Scientist: The target is a DinB family protein from Pedobacter frigiditerrae.

Target sequence: MNPPQTQEYPEWGKTYIKLVEGDVIELLTQQASDFPNFINNLIEKGDYAYAPGKWTIKELIGHIIDTERILVYRLLCIARGEKAALPGFEEDDYVASAHFKDRSLFSFSEEFALMRKSNMYFINSLNEAELSNVGNANGKDMTARSLVFVLAGHILHHVNVIKERYL

Starting binder sequence: SEFDYILDNRDDYDFSPRGMELLDRLEEILDGLDARYIAAEARGEEGRIRAIEARRRRLKRAVKRALFNADDRSGAIAERLLAAA

Predicted complex (target, then binder):
């Protein structure tokens, strides 16, 4: 799958898409095991936050899982030709409501592995025409292709945040 | 959150002086709330902790809205970067 052109995505997409190197399908597939393994190696740090008011590691991982669900929903709609504006979400409100601190790191790692594996069947079914479809999410136009790259880059971004700020 | 990332790295974006003033002021207020959070946590005051957390979320939303309306430069930056969610 070729990388999206810069006009295919809004400025916020660049933060994630720029991190993706090589074959995105191979990267997404490897993340189904690499990210759960990364989570499981965070032993006893799940409730850690590097400053007051910042997310704990569990909250950040839960946000990643919420975001995969929302981004794949957006990807599905756009790939299917949906032209209606898709809603945004307030990340902090979702985390505040989610009770992520009541879950184990292992529970999160199992959920992500299953969720990404399932999503890869859908992603691998997409053809070039579907990948080139343009939709609107939270007021910004973007291609299905760009969302595939955002899925991979969002994991890379937050793994970097954990390593730089929490470890 | 993405807003927290933008706040922490605000010098990397071309915010106007007004936009930077809003972000600098928010950081000062959050730092003050951090001190109150630490004190409440040490005393086991769960209700106060939840109130501080809710106030942090409300302040962040208010400053996001203020950035959209501050001026053309900071408003355009806020729209490009904060419309993802």
């Amino acid at each position: 799958m070729n990388p999206p052109q810069t006009q295919e995505y809004p400025e916020w997409g660049k933060t994630y898409i720029k991190l993706v190197e090589g074959d995105v399908i191979e990267l997404l597939t490897q993340q189904a095991s690499d990210f759960p393994n990364f989570i499981n190696n965070l032993i006893e740090k799940g409730d850690y936050a590097y400053a007051p008011g910042k997310w704990t590691i569990k909250e950040l991982i839960g946000h990643i899982i919420d975001t995969e669900r929302i981004l794949v929903y957006r990807l599905l709609c756009i790939a299917r030709g949906e032209k209606a504006a898709l809603p945004g979400f307030e990340e902090d409100d979702y985390v505040a409501s989610a009770h992520f601190k009541d879950r184990s790191l292992f529970s999160f790692s199992e959920e992500f592995a299953l969720m990404r594996k399932s999503n890869m069947y859908f992603i691998n079914s997409l053809n070039e025409a579907e990948l080139s479809n343009v939709g609107n999410a939270n007021g910004k136009d973007m291609t299905a292709r760009s969302l595939v790259f955002v899925l991979a880059g969002h994991i890379l971004h937050h793994v970097n945040v954990i390593k730089e700020r929490y470890l | 959150s993405e807003f927290d990332y933008i706040l922490d790295n605000r010098d990397d974006y071309d915010f106007s002086p007004r936009g930077m003033e809003l972000l600098d002021r928010l950081e000062e207020i959050l730092d003050g709330l951090d001190a109150r959070y630490i004190a409440a946590e040490a005393r086991g005051e769960e209700g106060r902790i939840r109130a501080i957390e809710a106030r942090r979320r409300r302040l962040k939303r208010a400053v996001k809205r203020a950035l959209f309306n501050a001026d053309d430069r900071s408003g355009a930056i806020a729209e490009r970067l904060l419309a993802a969610a």

Colleague: Every structure and binding effect here is a model's prediction, not a measurement.

Scientist: With the starting binder as the template, are p.Arg57Glu and p.Arg61Leu together likely to strengthen binding?

Colleague: No, they are predicted to weaken it greatly. Both arginines, in the binder's third helix, form salt bridges with target Asp93. The variant has no reliable pose, but glutamate presumably repels that acidic patch, and leucine cannot pair with it.

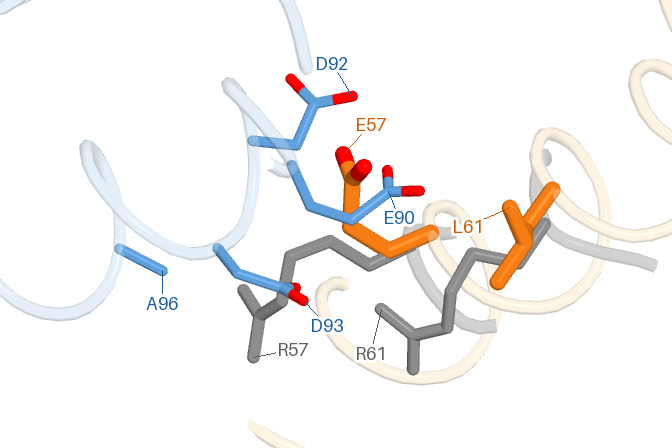
Edits p.Arg57Glu and p.Arg61Leu, overlaid on the template's pose by target Glu90, Asp92 and Asp93, with old side chains gray, new ones orange and target residues blue. The close-ups each come from a single predicted structure, whose polar contacts are dashed; the description keeps to bonds found in a majority of the models.

Scientist: Before I order p.Glu2Tyr, does it hurt binding?

Colleague: Yes, predicted binding suffers. Glu2, in the first helix, hydrogen-bonds to target Tyr16 and, through its backbone, to target Glu91. Tyrosine's placement is uncertain; it may be too bulky, or the site may want an acid.

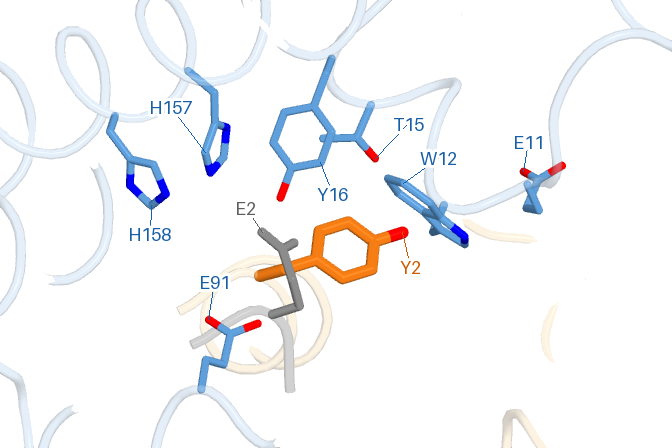
Edit p.Glu2Tyr near target Tyr16, Glu91, His157 and His158.

Scientist: What consequence do p.Glu2Lys, p.Arg56His, p.Lys64Glu and p.Leu82Lys have together?

Colleague: Modelled binding becomes much weaker, with no dependable pose. In the template, Lys64 pairs with target Glu90, Arg56 rests against target Gly53, and Leu82 makes no lasting contact. The charge reversals at 2 and 64 are suspects, but neither is isolated.

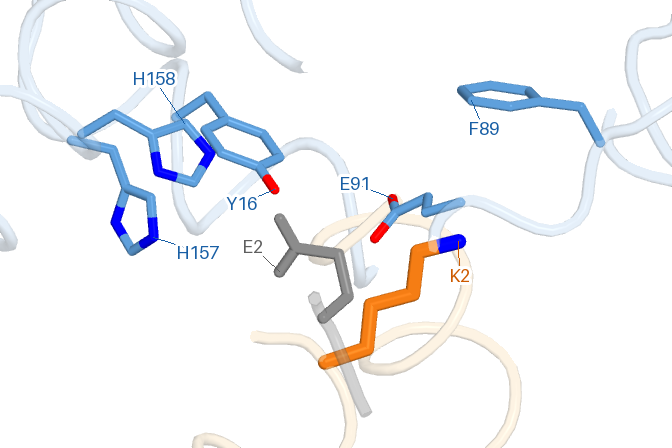
Edit p.Glu2Lys, overlaid on the template's pose near target Tyr16 and Glu91.

Scientist: True or false: a variant with p.Glu2Phe, p.Arg61Ile, p.Lys64Tyr and p.Ala85Gly would outperform the template.

Colleague: False, it is predicted to underperform badly. Its contacts are unresolved, but it removes the acid at 2 and the charges pairing with target Asp93 and Glu90. Glycine may also loosen the binder's tail, where Ala85 lies against target Phe89.

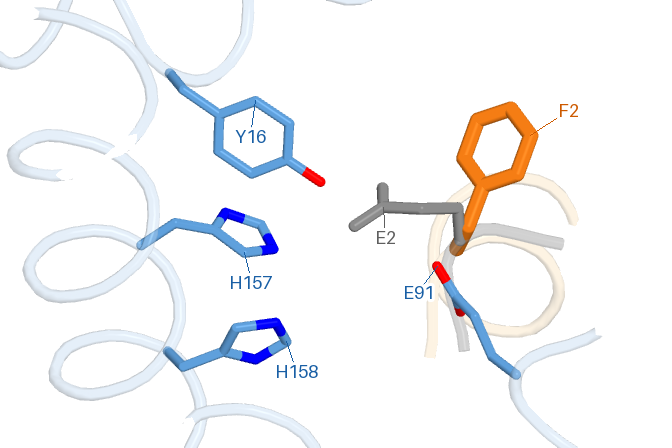
Edit p.Glu2Phe, overlaid on the template's pose near target Tyr16 and His158.

Scientist: Are p.Ser1Met, p.Arg56Asn, p.Arg57Lys and p.Ala84Met likely to strengthen binding?

Colleague: No, the prediction is that they probably weaken it. Ser1 and Ala84 sit against target Trp55 and Trp12 respectively, where methionines might be crowded, and both arginines also touch the target. Without a trustworthy pose, the cause stays open.

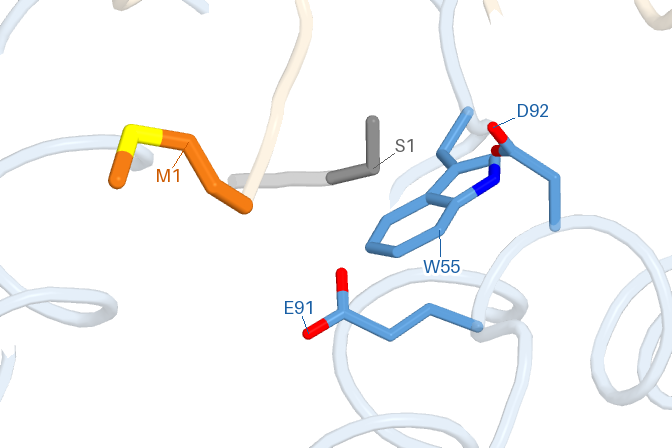
Edit p.Ser1Met, overlaid on the template's pose near target Trp55, Glu91 and Asp92.

Scientist: Does p.Glu2Val alone hurt binding?

Colleague: Yes, severely, in the prediction. Valine's side chain cannot hydrogen-bond to target Tyr16, and the pose becomes uncertain. Since small valine and large tyrosine both lose, the missing carboxylate seems a better explanation than bulk.

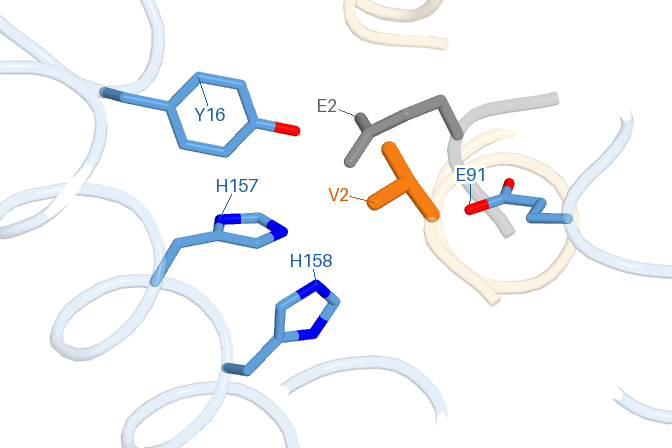
Edit p.Glu2Val near target Tyr16, Glu91 and His158.

Scientist: What do p.Arg48Glu and p.Lys64Asn do to binding?

Colleague: It is expected to weaken, and no clear pose emerges. Asparagine cannot keep Lys64's salt bridge to target Glu90. Arg48 has no stable target contact, though reversing it makes the third helix less positive, which may matter near an acidic surface.

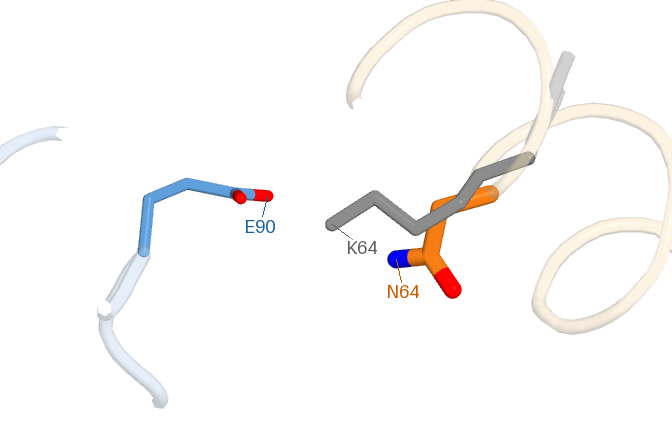
Edit p.Lys64Asn, overlaid on the template's pose beside target Glu90.

Scientist: True or false: p.Ser1Gly, p.Lys60Arg, p.Lys64His and p.Ala83Pro would together beat the template.

Colleague: False, they are predicted to fall short, with the placement unresolved. Arginine could preserve Lys60's bridge to target Asp92, but mostly neutral histidine is a poor partner for target Glu90. Glycine trims the contact with target Trp55, and proline could distort the fourth helix where its backbone bonds to target Asn138.

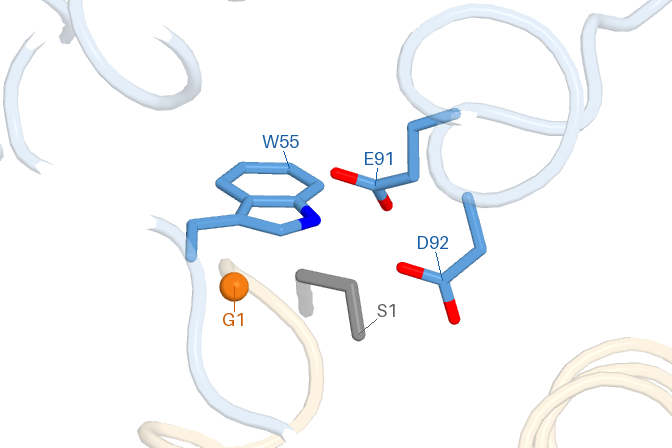
Edit p.Ser1Gly near target Trp55, Glu91 and Asp92.

Scientist: Are p.Ser1Arg, p.Glu2Tyr, p.Lys60His and p.Arg80Tyr likely to strengthen binding?

Colleague: No, modelled binding drops sharply, with no settled pose. Tyrosine at 2 is already unfavorable alone. The other edits may add to that by weakening the bridge to target Asp92 or disturbing contacts with target Trp55 and Glu11.

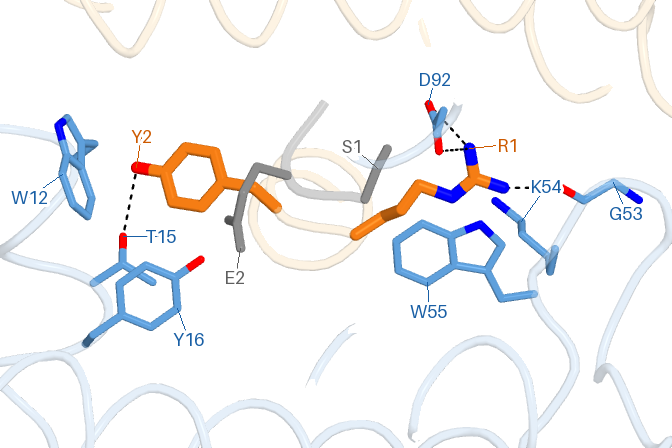
Edits p.Glu2Tyr and p.Ser1Arg near target Tyr16, Lys54 and Trp55.

Scientist: Before I order p.Glu2Asp, p.Tyr5Phe, p.Ile49Val and p.Phe68Asn together, do they hurt binding?

Colleague: No, they are predicted to help greatly, and all four enter the template. The pose shifts. Asp2 keeps the bonds to target Tyr16 and Glu91 and adds hydrogen bonds to target His63, His154 and His158, a polar cluster well suited to a carboxylate. Phe5 retains the contact with target His157 and also meets target Thr15. Val49 makes no lasting contact, while Asn68 only grazes target Asn138 and Lys140.

Elsewhere, binder Ser1 gains a hydrogen bond to target Glu91, and binder Tyr13 and Asp14 reach target Glu11. Asp2 is a tempting explanation, but no edit can take sole credit.

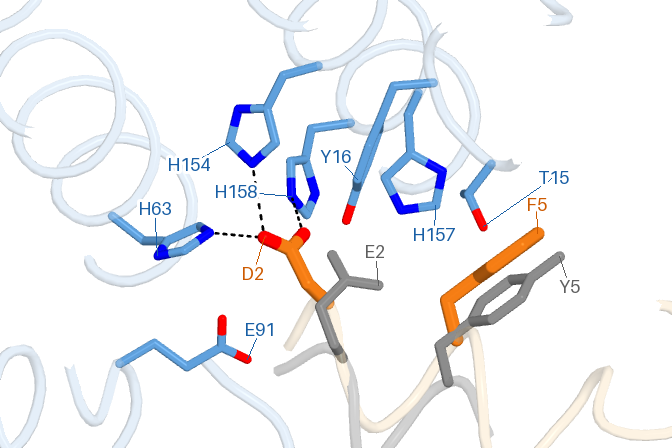
Edits p.Glu2Asp and p.Tyr5Phe among target Thr15, Tyr16, His63, His154, His157 and His158.

Scientist: What consequence do p.Asp2Glu and p.Lys60Arg have for this new template?

Colleague: Predicted binding becomes weaker. Glu2 reaches the same histidines, Arg60 keeps the bridge to target Asp92, and binder Lys64 gains one there too. However, binder Ser1 loses its hold on target Glu91. The longer acid may displace the chain's start, though the arginine could also contribute.

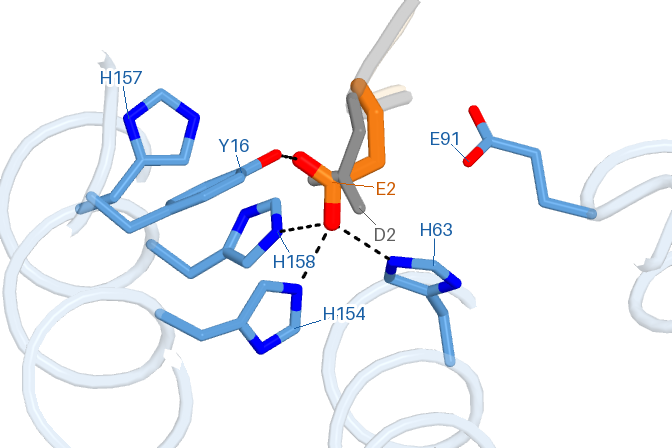
Edit p.Asp2Glu among target Tyr16, His63, Glu91, His154 and His158.

Scientist: True or false: p.Asp2Arg with p.Asn68Tyr would outperform the template.

Colleague: False, it is expected to do far worse, and its pose is unreliable. Long, positive arginine is unlikely to reproduce aspartate's bonds to the target histidines. The effect of tyrosine at 68, where asparagine scarcely meets the target, cannot be separated out.

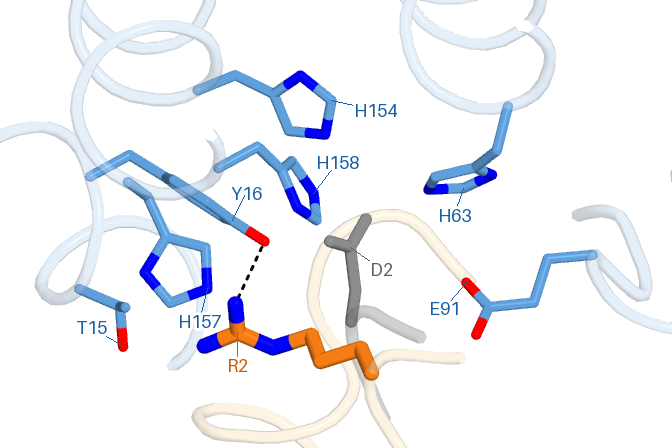
Edit p.Asp2Arg near target Tyr16, His63, His154 and His158.

Scientist: Is p.Tyr13Asn likely to strengthen binding?

Colleague: No, it is predicted to weaken it greatly. Tyr13, in the loop after the first helix, lies against target Glu11 and hydrogen-bonds to target Thr15. The variant has no convincing pose; asparagine is polar too, but probably too short to do that job.

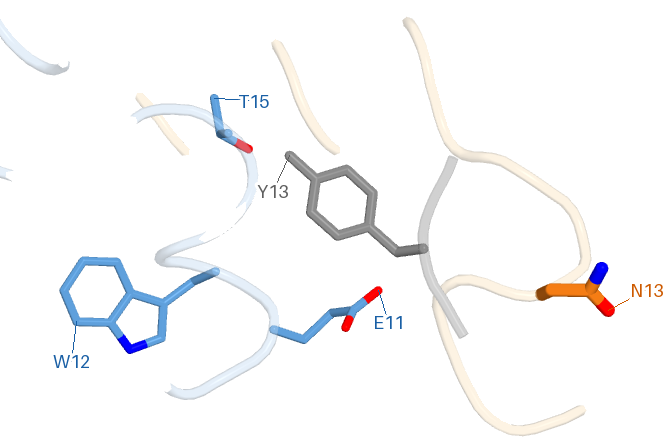
Edit p.Tyr13Asn, overlaid on the template's pose near target Glu11, Trp12 and Thr15.

Scientist: Do p.Tyr13Ala, p.Asp34Ala, p.Tyr37Phe and p.Arg61Tyr hurt binding?

Colleague: Yes, predicted binding suffers heavily, leaving the pose in doubt. The variant again loses Tyr13's reach, and gives up Arg61's bridge to target Asp93. It also alters two second-helix residues resting on target Pro52, so the blame may be shared.

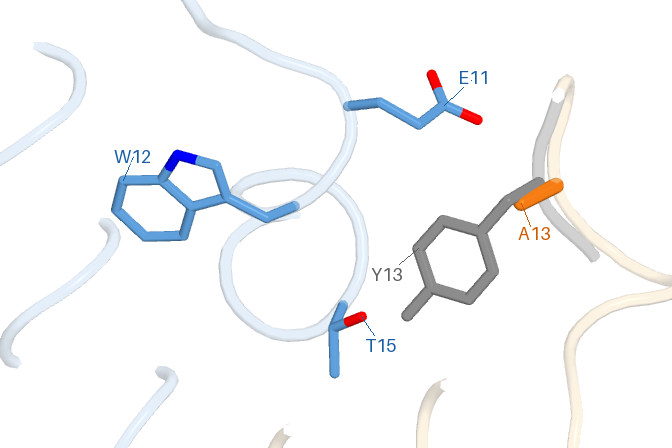
Edit p.Tyr13Ala, overlaid on the template's pose near target Glu11, Trp12 and Thr15.

Scientist: What does p.Asn68Trp do to binding?

Colleague: Modelled binding becomes stronger, and the edit joins the template. Where asparagine only brushes the surface, tryptophan settles against target Trp12, Asn138 and Lys140. It hydrogen-bonds to the backbone of Asn138, and its own backbone bonds to Lys140. A broad ring with a hydrogen-bond donor seems to suit this partly polar patch, even though binder Tyr13 stops leaning on target Glu11.

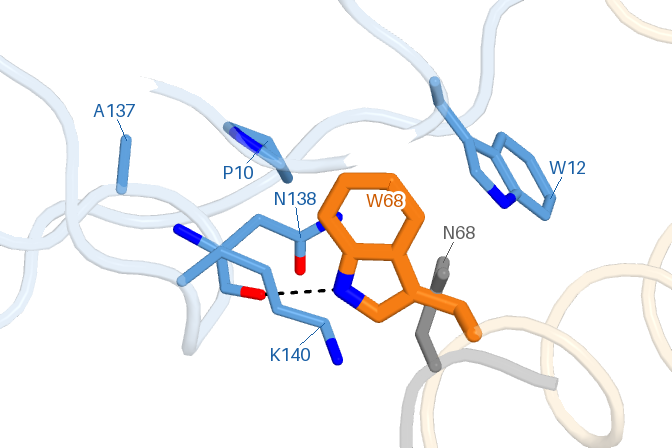
Edit p.Asn68Trp beside target Pro10, Trp12, Asn138 and Lys140.

Scientist: True or false: p.Asp2Pro, p.Ile6Val, p.Asp8Gly and p.Tyr37Leu would together outperform that template.

Colleague: False, they are predicted to underperform by far. Pro2 touches target Trp55 and His63 but loses the hydrogen-bond network. Val6 no longer reaches target Trp12, and Gly8 loses the salt bridge to target Arg165. Leu37 still meets target Pro52. Binder Arg56 and Lys64 gain polar contacts, apparently too little to offset a loosened first helix.

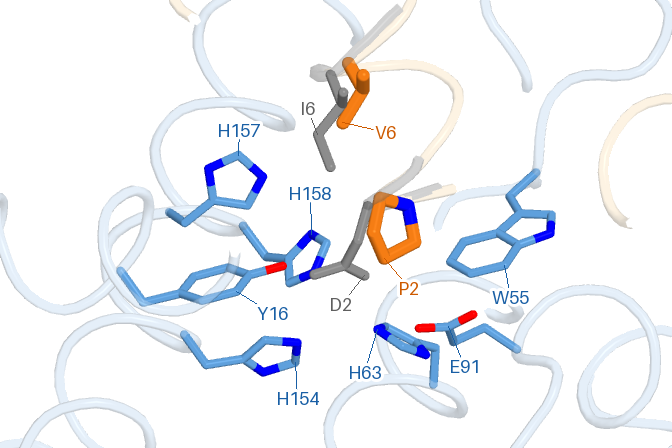
Edits p.Asp2Pro and p.Ile6Val, with target Tyr16, Trp55, His63, His154 and His158.

Scientist: Is p.Arg57Lys alone likely to strengthen binding?

Colleague: No, the predicted loss is large, with no secure pose. Arg57 lies along target Asp92 and Ala96 and bridges to Asp93. Lysine keeps the charge, so arginine's reach and flat, multiply bonding tip probably matter.

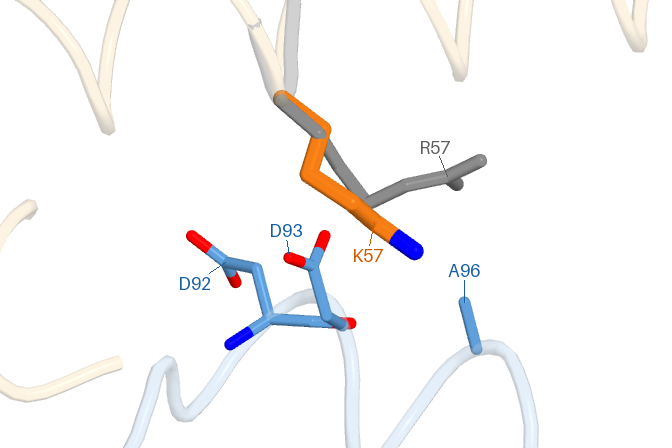
Edit p.Arg57Lys, overlaid on the template's pose near target Asp92, Asp93 and Ala96.

Scientist: Before I order p.Asp14Glu with p.Ala76Arg, do they hurt binding?

Colleague: No, they are predicted to help, and both are kept. Loop residue Asp14 now has only a glancing contact with target Glu11, whereas Glu14 bonds to it through the backbone, despite bringing like charges close. Arg76, in the fourth helix, makes no lasting target contact, nor did alanine. These contacts don't fully explain the gain or show which edit supplies it.

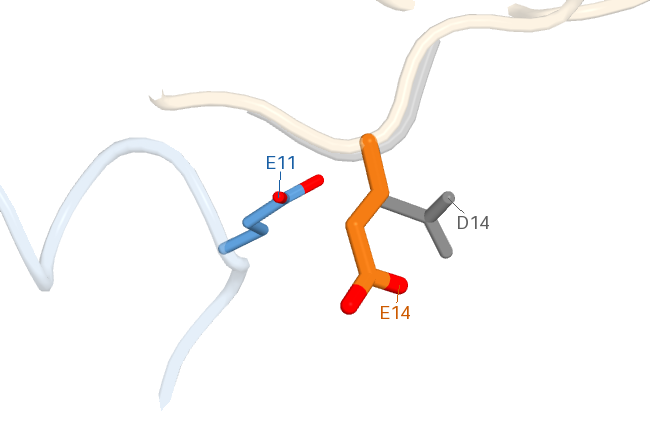
Edit p.Asp14Glu beside target Glu11.

Scientist: Which design is best overall?

Colleague: That last variant, which has a confidently modelled interface and is predicted to bind far better than the start. Relative to the starting binder, it carries p.Glu2Asp, p.Tyr5Phe, p.Asp14Glu, p.Ile49Val, p.Phe68Trp and p.Ala76Arg.

Final binder sequence: SDFDFILDNRDDYEFSPRGMELLDRLEEILDGLDARYIAAEARGEEGRVRAIEARRRRLKRAVKRALWNADDRSGRIAERLLAAA

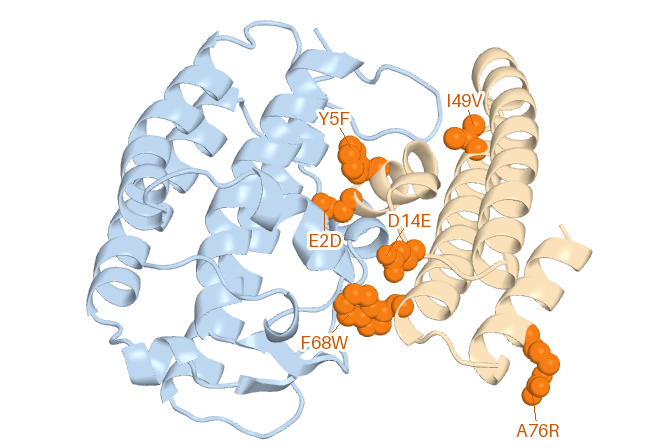
The final complex, with the target pale blue, the binder pale orange and side chains that differ from the start as orange spheres.

Scientist: So what does this target want from a binder?

Colleague: The predictions favor an acid at binder position 2, apparently best as aspartate, bonding to target Tyr16, His63, His154 and His158. Nearby, the best design sets Phe5 against target Thr15 and His157, and pairs Asp4 and Asp8 with target Lys54 and Arg165.

They favor positive side chains at binder positions 57, 60, 61, 64 and 65, facing target Glu90, Asp92 and Asp93, with arginine specifically at 57. Target Trp12 is covered by binder Phe3, Ile6, Phe15, Leu67 and Trp68, the last also bonding to target Asn138. Binder Tyr13 supplies the reach to target Thr15, and the second helix rests on target Pro52.

The predictions argue against hydrophobic or positive residues at 2, shortening Tyr13, and stripping positive charge from the third helix's contact face. Even a swap that preserves charge can be costly. The evidence is clearest at positions 2, 13, 57 and 68, where single edits isolate the effect.